Engineer: The target is a thioredoxin family protein from an unclassified Algoriphagus, possibly just one domain of it. Its sequence is: MSTLPKTKVKILHSSCCSIFPPIREQVERVAAGKNIQVEVEELSEMKDTMLYGALRFPSLVIHGKVYSYDEYAEDEKLVALLK

The binder is a nanobody, numbered sequentially along its chain rather than by an antibody scheme. It starts as: QVQLVESGGGLVQAGGSLRLSCAVSGRTSSIYAIGWFRQAPGKEREFVAGIIWSVGITYVADSAKGRFTISRDNAKNSVYLQMDSLKPEDTALYYCAARLLGVTGPIGYPEVYAYWGQGTQVTVSS

Computed backbone of the complex, before any changes:
């Protein structure tokens, strides 16, 4: 159990905005509720975010796939991406 | 409906330089990024460098950092790969490829590129 790999989550923010939703806190909370270990990285610089091709922000990168946060903001939808 | 034509390959001694060109035509307004990939015999195609079409942000693979530079000529629809300090391990068929707007995934993954050139051979002798 403690040797299982963590699910890597990247949160892609727009470089133009100074206020970010508390997505890290949400991801950590819903993961803990399902005993999913996560490693969260937040990225906002254009060089770090544009390599993924996302056109909407915030976005999530989970298991190598990119998701628009506004489509998955509900806890049930978000936790489904982490599994 | 994007066409890519590579040029500039050839035979060069180790330590030498080459400049590859990728001529891009067709519906260039649909392009998100151009990538250079290479494939040596018996190996998988690997990412070398990429450039975001609209803003010119670049990415270079670790194996090529400090030696290769990708650039775009805005006046021409051409992308260049300047290759310096060439090594025999750089010998490969080099491809440019186009990634369209709306396709997501890491820039180094061949799967996110829809259009590919025919390739230009680079051979580095020791």
């Amino acid at each position: 159990m403690s040797t299982l790999p963590k699910t890597k989550v990247k949160i892609l923010h727009s470089s133009c905005c100074s206020i970010f939703p508390p997505i890290r806190e949400q991801v950590e909370r819903v993961a803990a509720g399902k005993n999913i270990q996560v490693e969260v990285e937040e990225l906002s610089e254009m060089k770090d975010t544009m390599l993924y091709g996302a056109l909407r922000f915030p976005s999530l990168v989970i298991h190598g796939k990119v998701y628009s946060y506004d489509e998955y903001a509900e806890d049930e939808k978000l936790v489904a991406l982490l599994k | 409906q994007v066409q890519l034509v590579e040029s500039g390959g050839g035979l060069v001694q180790a330590g030498g330089s080459l400049r590859l060109s990728c001529a891009v035509s067709g519906r260039t307004s649909s392009i998100y990024a151009i990538g250079w990939f290479r494939q040596a015999p018996g190996k998988e195609r690997e990412f070398v460098a990429g450039i975001i079409w609209s803003v010119g942000i670049t990415y270079v693979a670790d194996s090529a950092k400090g030696r290769f530079t990708i650039s775009r000529d805005n006046a021409k629809n051409s992308v260049y790969l300047q290759m310096d300090s060439l090594k025999p391990e750089d010998t490969a068929l080099y491809y440019c490829a186009a990634r369209l707007l709306g396709v997501t995934g890491p820039i180094g993954y061949p799967e996110v590129y829809a259009y590919w050139g025919q390739g230009t051979q680079v051979t580095v002798s020791s």

Where does it sit?

Analyst: Mainly on the target's helical residues M46, K47, M50, L51 and Y52, plus G53 in the next loop and V66 in a strand. Every structure and change in binding here is computed, not measured.

Engineer: The first round swaps R99W in the binder's CDR3. R99 hydrogen-bonds to the backbone of target L51 and Y52. Does the variant improve binding?

Analyst: Yes, a predicted improvement, and it becomes the parent. W99 lies against target L51, Y52 and G53. Covering that nonpolar patch with a broad ring probably outweighs losing the arginine's hydrogen bonds and another from binder Y59 to the L51 backbone.

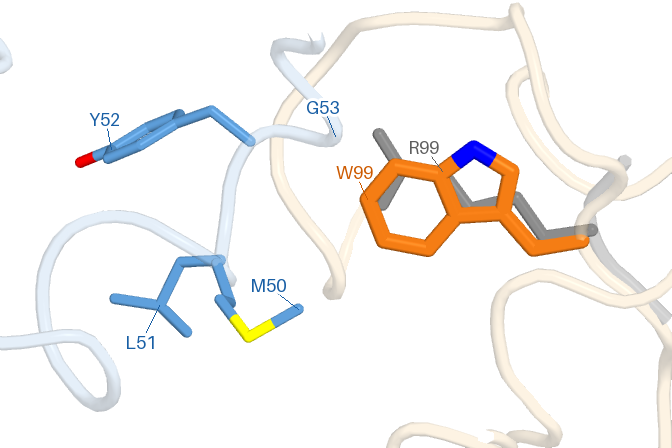
R99W near target M50, L51, Y52 and G53, with the old side chain gray, the new one orange and the target blue. The close-ups each come from a single predicted structure, whose polar contacts are dashed; only those that persist from model to model count as bonds in the text.

Engineer: Y32 in the binder's CDR1 hydrogen-bonds to the backbone of target M50 and rests against M50 and G53. Any binding benefit from Y32V?

Analyst: None. It's a large predicted liability, with no reliable bound arrangement. Valine is probably too short to reach, and its side chain cannot hydrogen-bond.

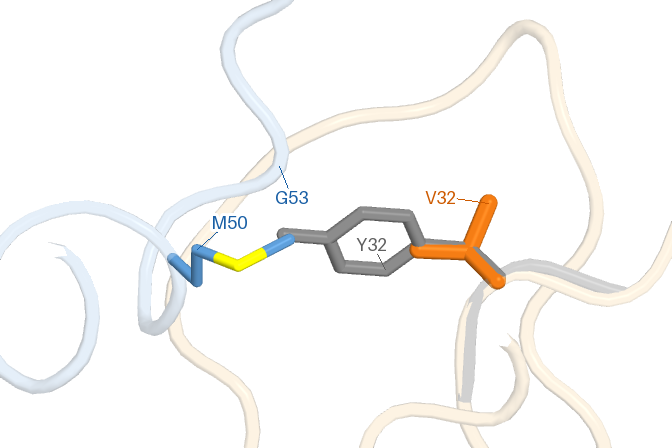
Y32V overlaid on the parent's pose, with target M50 and G53.

Engineer: Binder W99 covers target L51, Y52 and G53. Does W99A push affinity up or down?

Analyst: Far down in the prediction, and the binder's placement becomes uncertain. A methyl group presumably offers neither tryptophan's surface nor arginine's hydrogen bonds.

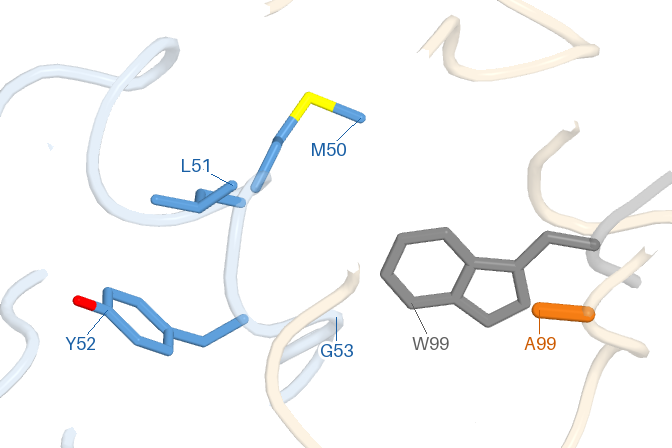
W99A with target M50, L51, Y52 and G53.

Engineer: G105 in the binder's CDR3 makes a backbone-to-backbone hydrogen bond with target Y52. Does G105I damage the interface?

Analyst: Yes, predicted binding suffers badly, and no dependable complex emerges. Isoleucine keeps the backbone groups for that bond, but its side chain may crowd the close approach.

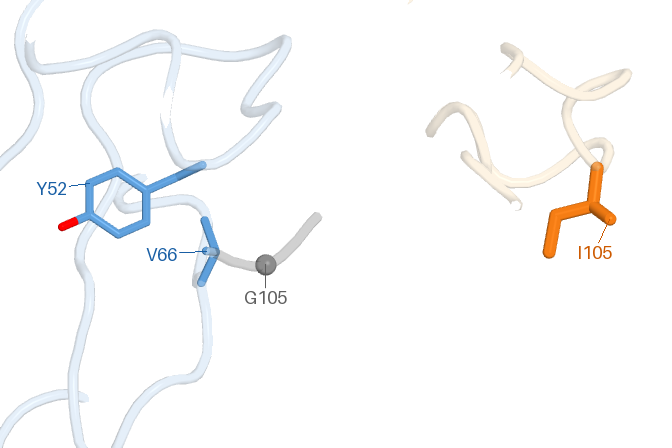
G105I overlaid on the parent's pose, with target Y52 and V66.

Engineer: Back to binder Y32, against target M50 and G53. Is complex formation favoured or disfavoured by Y32N?

Analyst: Strongly disfavoured in the model, with no clear docking position. Asparagine can donate a hydrogen bond, but probably lacks the ring's reach and surface.

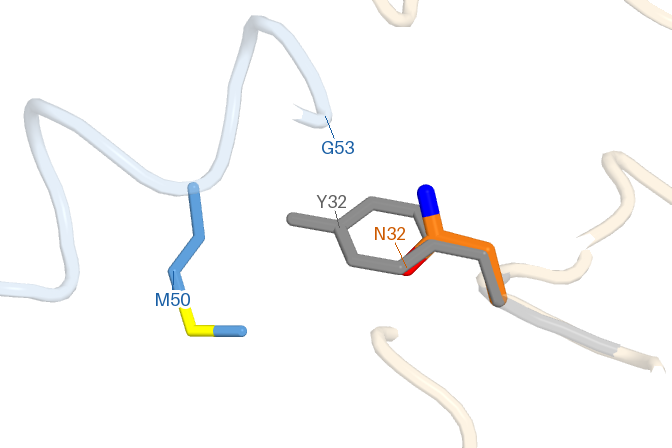
Y32N overlaid on the parent's pose, with target M50 and G53.

Engineer: This round pairs Y32Q with G105A, at the binder residues bonded to target M50 and Y52 respectively. Is that an improvement?

Analyst: No, a large predicted regression, without a trustworthy complex. Glutamine lacks the ring and alanine adds a methyl at a close backbone contact, so either or both could be responsible.

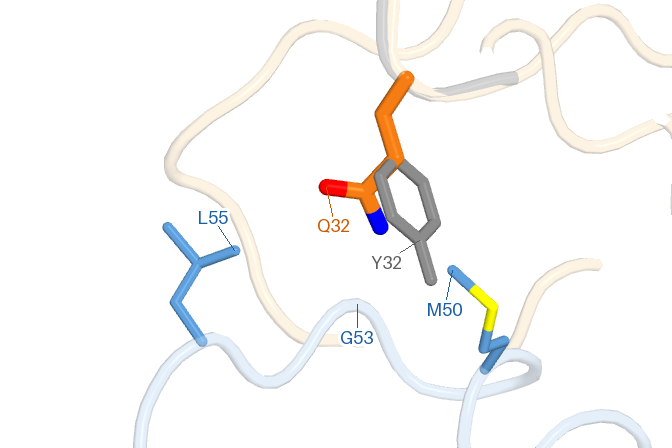
Y32Q overlaid on the parent's pose, with target M50, G53 and L55.

Engineer: Any benefit from G105V alone, where the binder's backbone pairs with target Y52?

Analyst: None. Predicted binding is far worse and the placement is unresolved. Valine is smaller than isoleucine, but likewise branches beside the backbone, where room seems scarce.

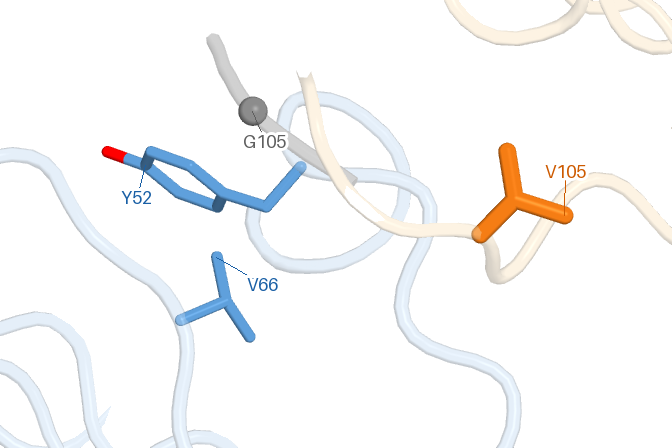
G105V overlaid on the parent's pose, with target Y52 and V66.

Engineer: Next come Y32L and, in CDR2, I52Y. Binder Y32 touches target M50 and G53, and binder I52 also touches M50. Does affinity go up or down?

Analyst: Sharply down, as modelled, with no convincing bound structure. Losing the ring and hydrogen bond at 32 could be enough, so this says little about tyrosine at binder position 52.

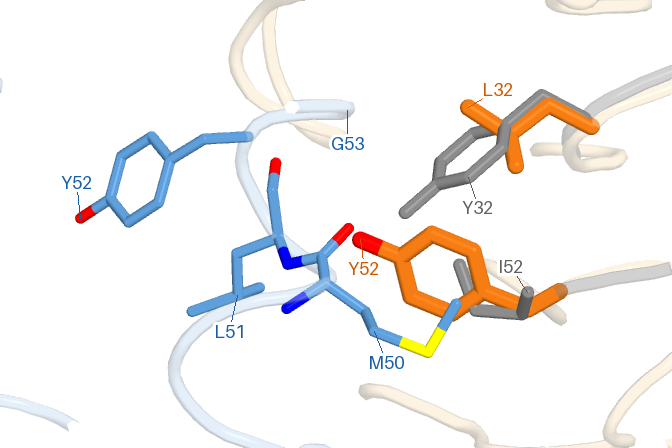
Y32L and I52Y overlaid on the parent's pose, with target M50, L51, Y52 and G53.

Engineer: Does G105W, at the binder's backbone link to target Y52, damage the interface?

Analyst: Yes, binding likely suffers greatly, and the model cannot place the binder reliably. The ring that helps at 99 probably has no room here.

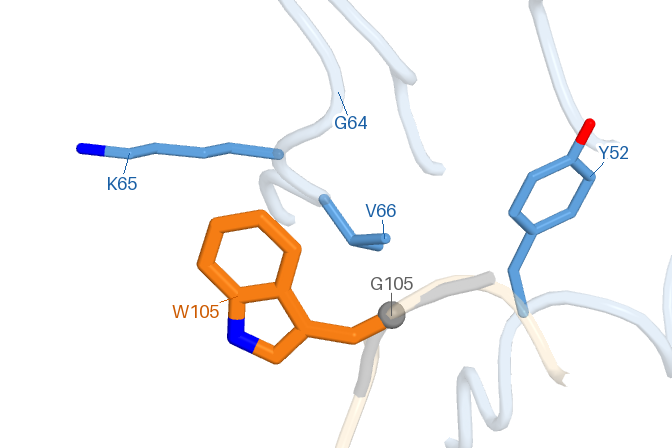
G105W overlaid on the parent's pose, with target Y52, G64, K65 and V66.

Engineer: Now Y32V comes with G102S. Binder Y32 contacts target M50 and G53, while G102 in CDR3 only grazes target L55. Is the complex favoured or disfavoured?

Analyst: Heavily disfavoured in the prediction, with the docking uncertain. Y32V does that alone, so serine shows no rescue and its own effect stays unknown.

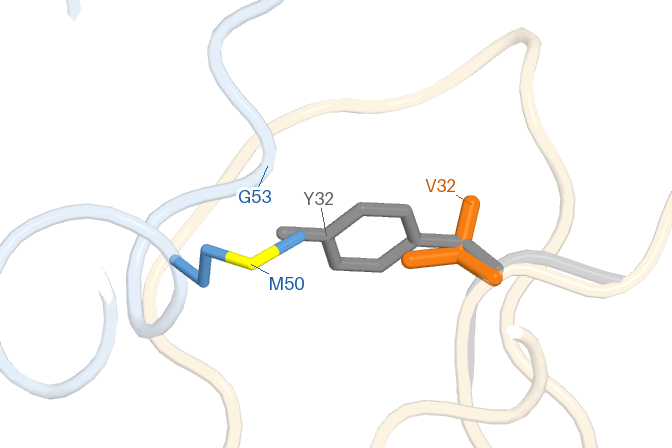
Y32V overlaid on the parent's pose, with target M50 and G53.

Engineer: G105E puts a charge on the binder residue paired with target Y52. Does it improve binding?

Analyst: No, a severe predicted regression, with no settled complex. Branched, aromatic and charged replacements fare alike, suggesting a need for glycine's small size or backbone flexibility.

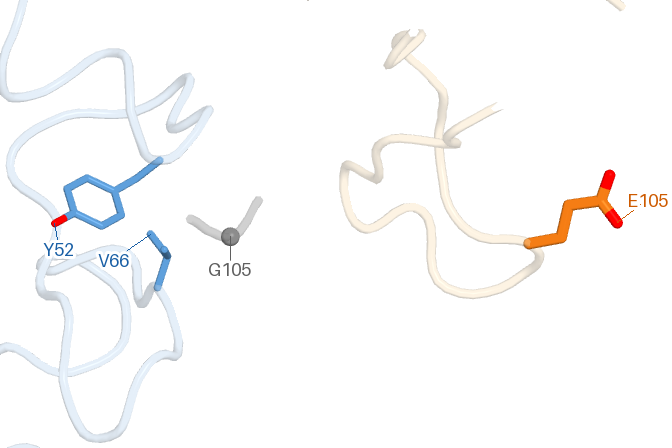
G105E overlaid on the parent's pose, with target Y52 and V66.

Engineer: Any benefit from Y32H, replacing the binder's ring against target M50 and G53?

Analyst: None. It's a predicted liability, though milder than the other swaps there. H32 keeps the hydrogen bond to M50's backbone and touches both residues, so the contacts don't explain the drop. A ring with a donor seems to hold the arrangement, and tyrosine's larger one may fit better.

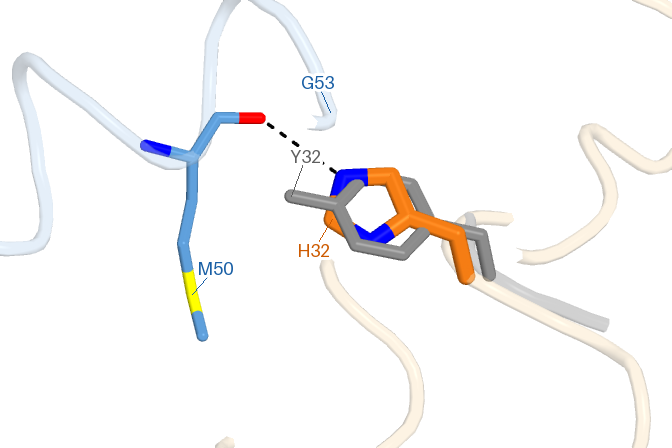
Y32H with target M50 and G53.

Engineer: Take I57L with I107R. I57 in CDR2 leans on target M46 and K47. I107 in CDR3 rests on target L51 and shares a backbone hydrogen bond with it. Does affinity rise or fall?

Analyst: It's predicted to fall steeply, leaving no credible bound arrangement. A charge against nonpolar L51 is the likelier culprit, but neither swap is tested alone.

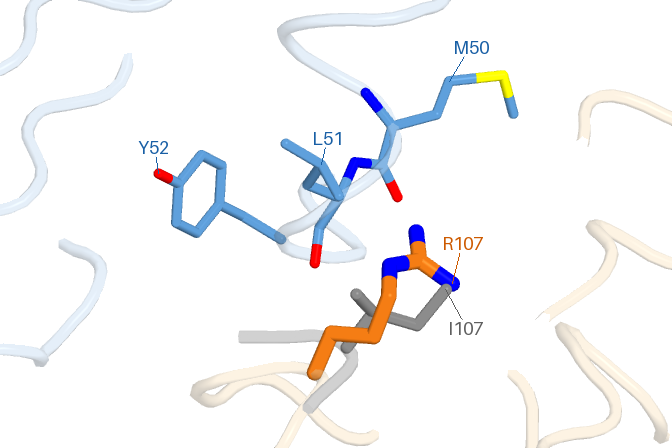
I107R overlaid on the parent's pose, with target M50, L51 and Y52.

Engineer: What about I57F with W99R? Binder I57 touches target M46 and K47, and W99 covers L51, Y52 and G53. Is the interface damaged?

Analyst: No, binding likely holds about level, and the parent stays. R99 regains its hydrogen bonds to the L51 and Y52 backbone, F57 also reaches target M50, and binder P106 and Y109 pick up target G64. Since tryptophan beats arginine in the first round, the added packing may offset its removal.

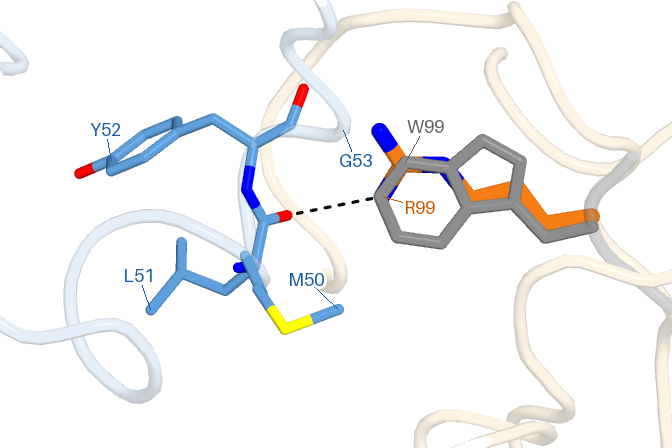
W99R with target M50, L51, Y52 and G53.

Engineer: Binder I52 sits against target M50. Is complex formation favoured or disfavoured by I52F?

Analyst: Favoured in the prediction, and this becomes the parent. F52 touches both M50 and L51, although binder Y59 loses its packing and hydrogen bond with target K47. The wider nonpolar contact plausibly more than compensates.

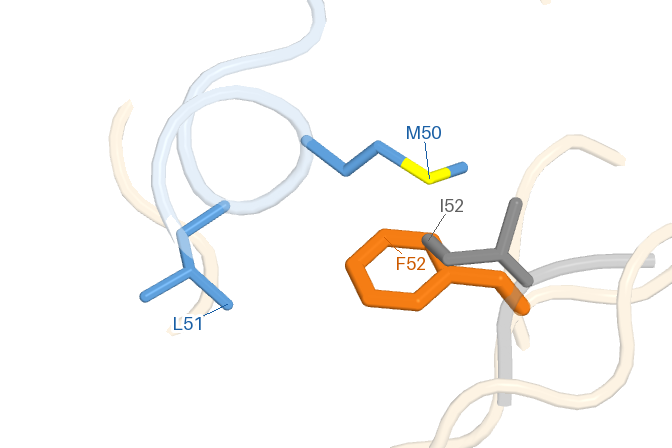
I52F with target M50 and L51.

Engineer: Now F52I with G108E. Binder F52 touches target M50 and L51, while G108 in CDR3 has no consistent target contact. Is that an improvement?

Analyst: Yes, a predicted improvement, and both swaps are kept. I52 again touches only M50, and E108 makes no lasting contact, so the contacts don't explain the gain. This design differs from the first round's only by G108E, which points to the glutamate, perhaps through an effect on loop shape.

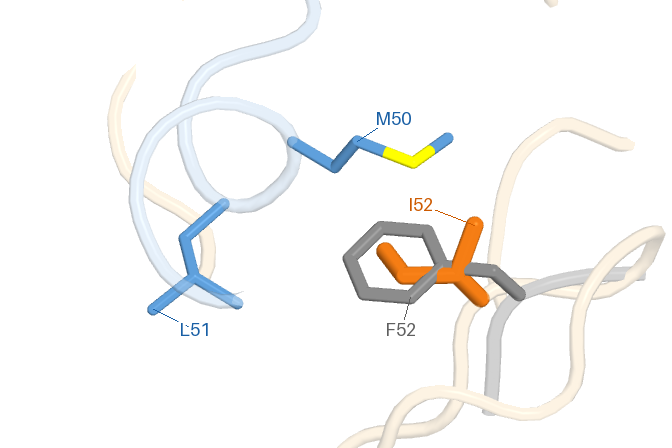
F52I with target M50 and L51.

Engineer: Which design is best overall?

Analyst: That one, carrying R99W and G108E. Its interface is confidently modelled, and its predicted binding is far better than the start's. Its sequence is: QVQLVESGGGLVQAGGSLRLSCAVSGRTSSIYAIGWFRQAPGKEREFVAGIIWSVGITYVADSAKGRFTISRDNAKNSVYLQMDSLKPEDTALYYCAAWLLGVTGPIEYPEVYAYWGQGTQVTVSS

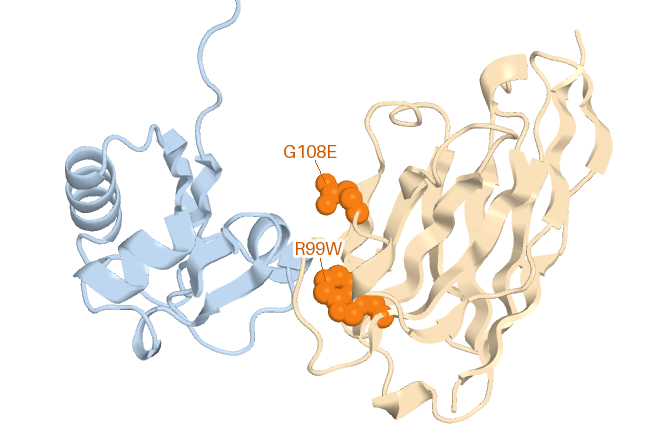
The whole final complex, with the target pale blue, the binder pale orange and side chains that differ from the start as orange spheres.

Engineer: So what does this target want from a binder?

Analyst: The predictions favour nonpolar cover over target M50 through G53, secured by hydrogen bonds to the target's backbone. On the binder, that means tyrosine at 32, a large side chain at 99, preferably tryptophan, and glycine at 105. Nonpolar residues at 52, 55 and 57 cover the M46 to M50 stretch, with isoleucine or phenylalanine both workable at 52. Y59 and I107 rest on target L51, and glutamate appears useful at 108 without steadily touching the target.

The predictions argue against shrinking 32 or 99, adding a side chain at 105 and, less certainly, putting a charge at 107.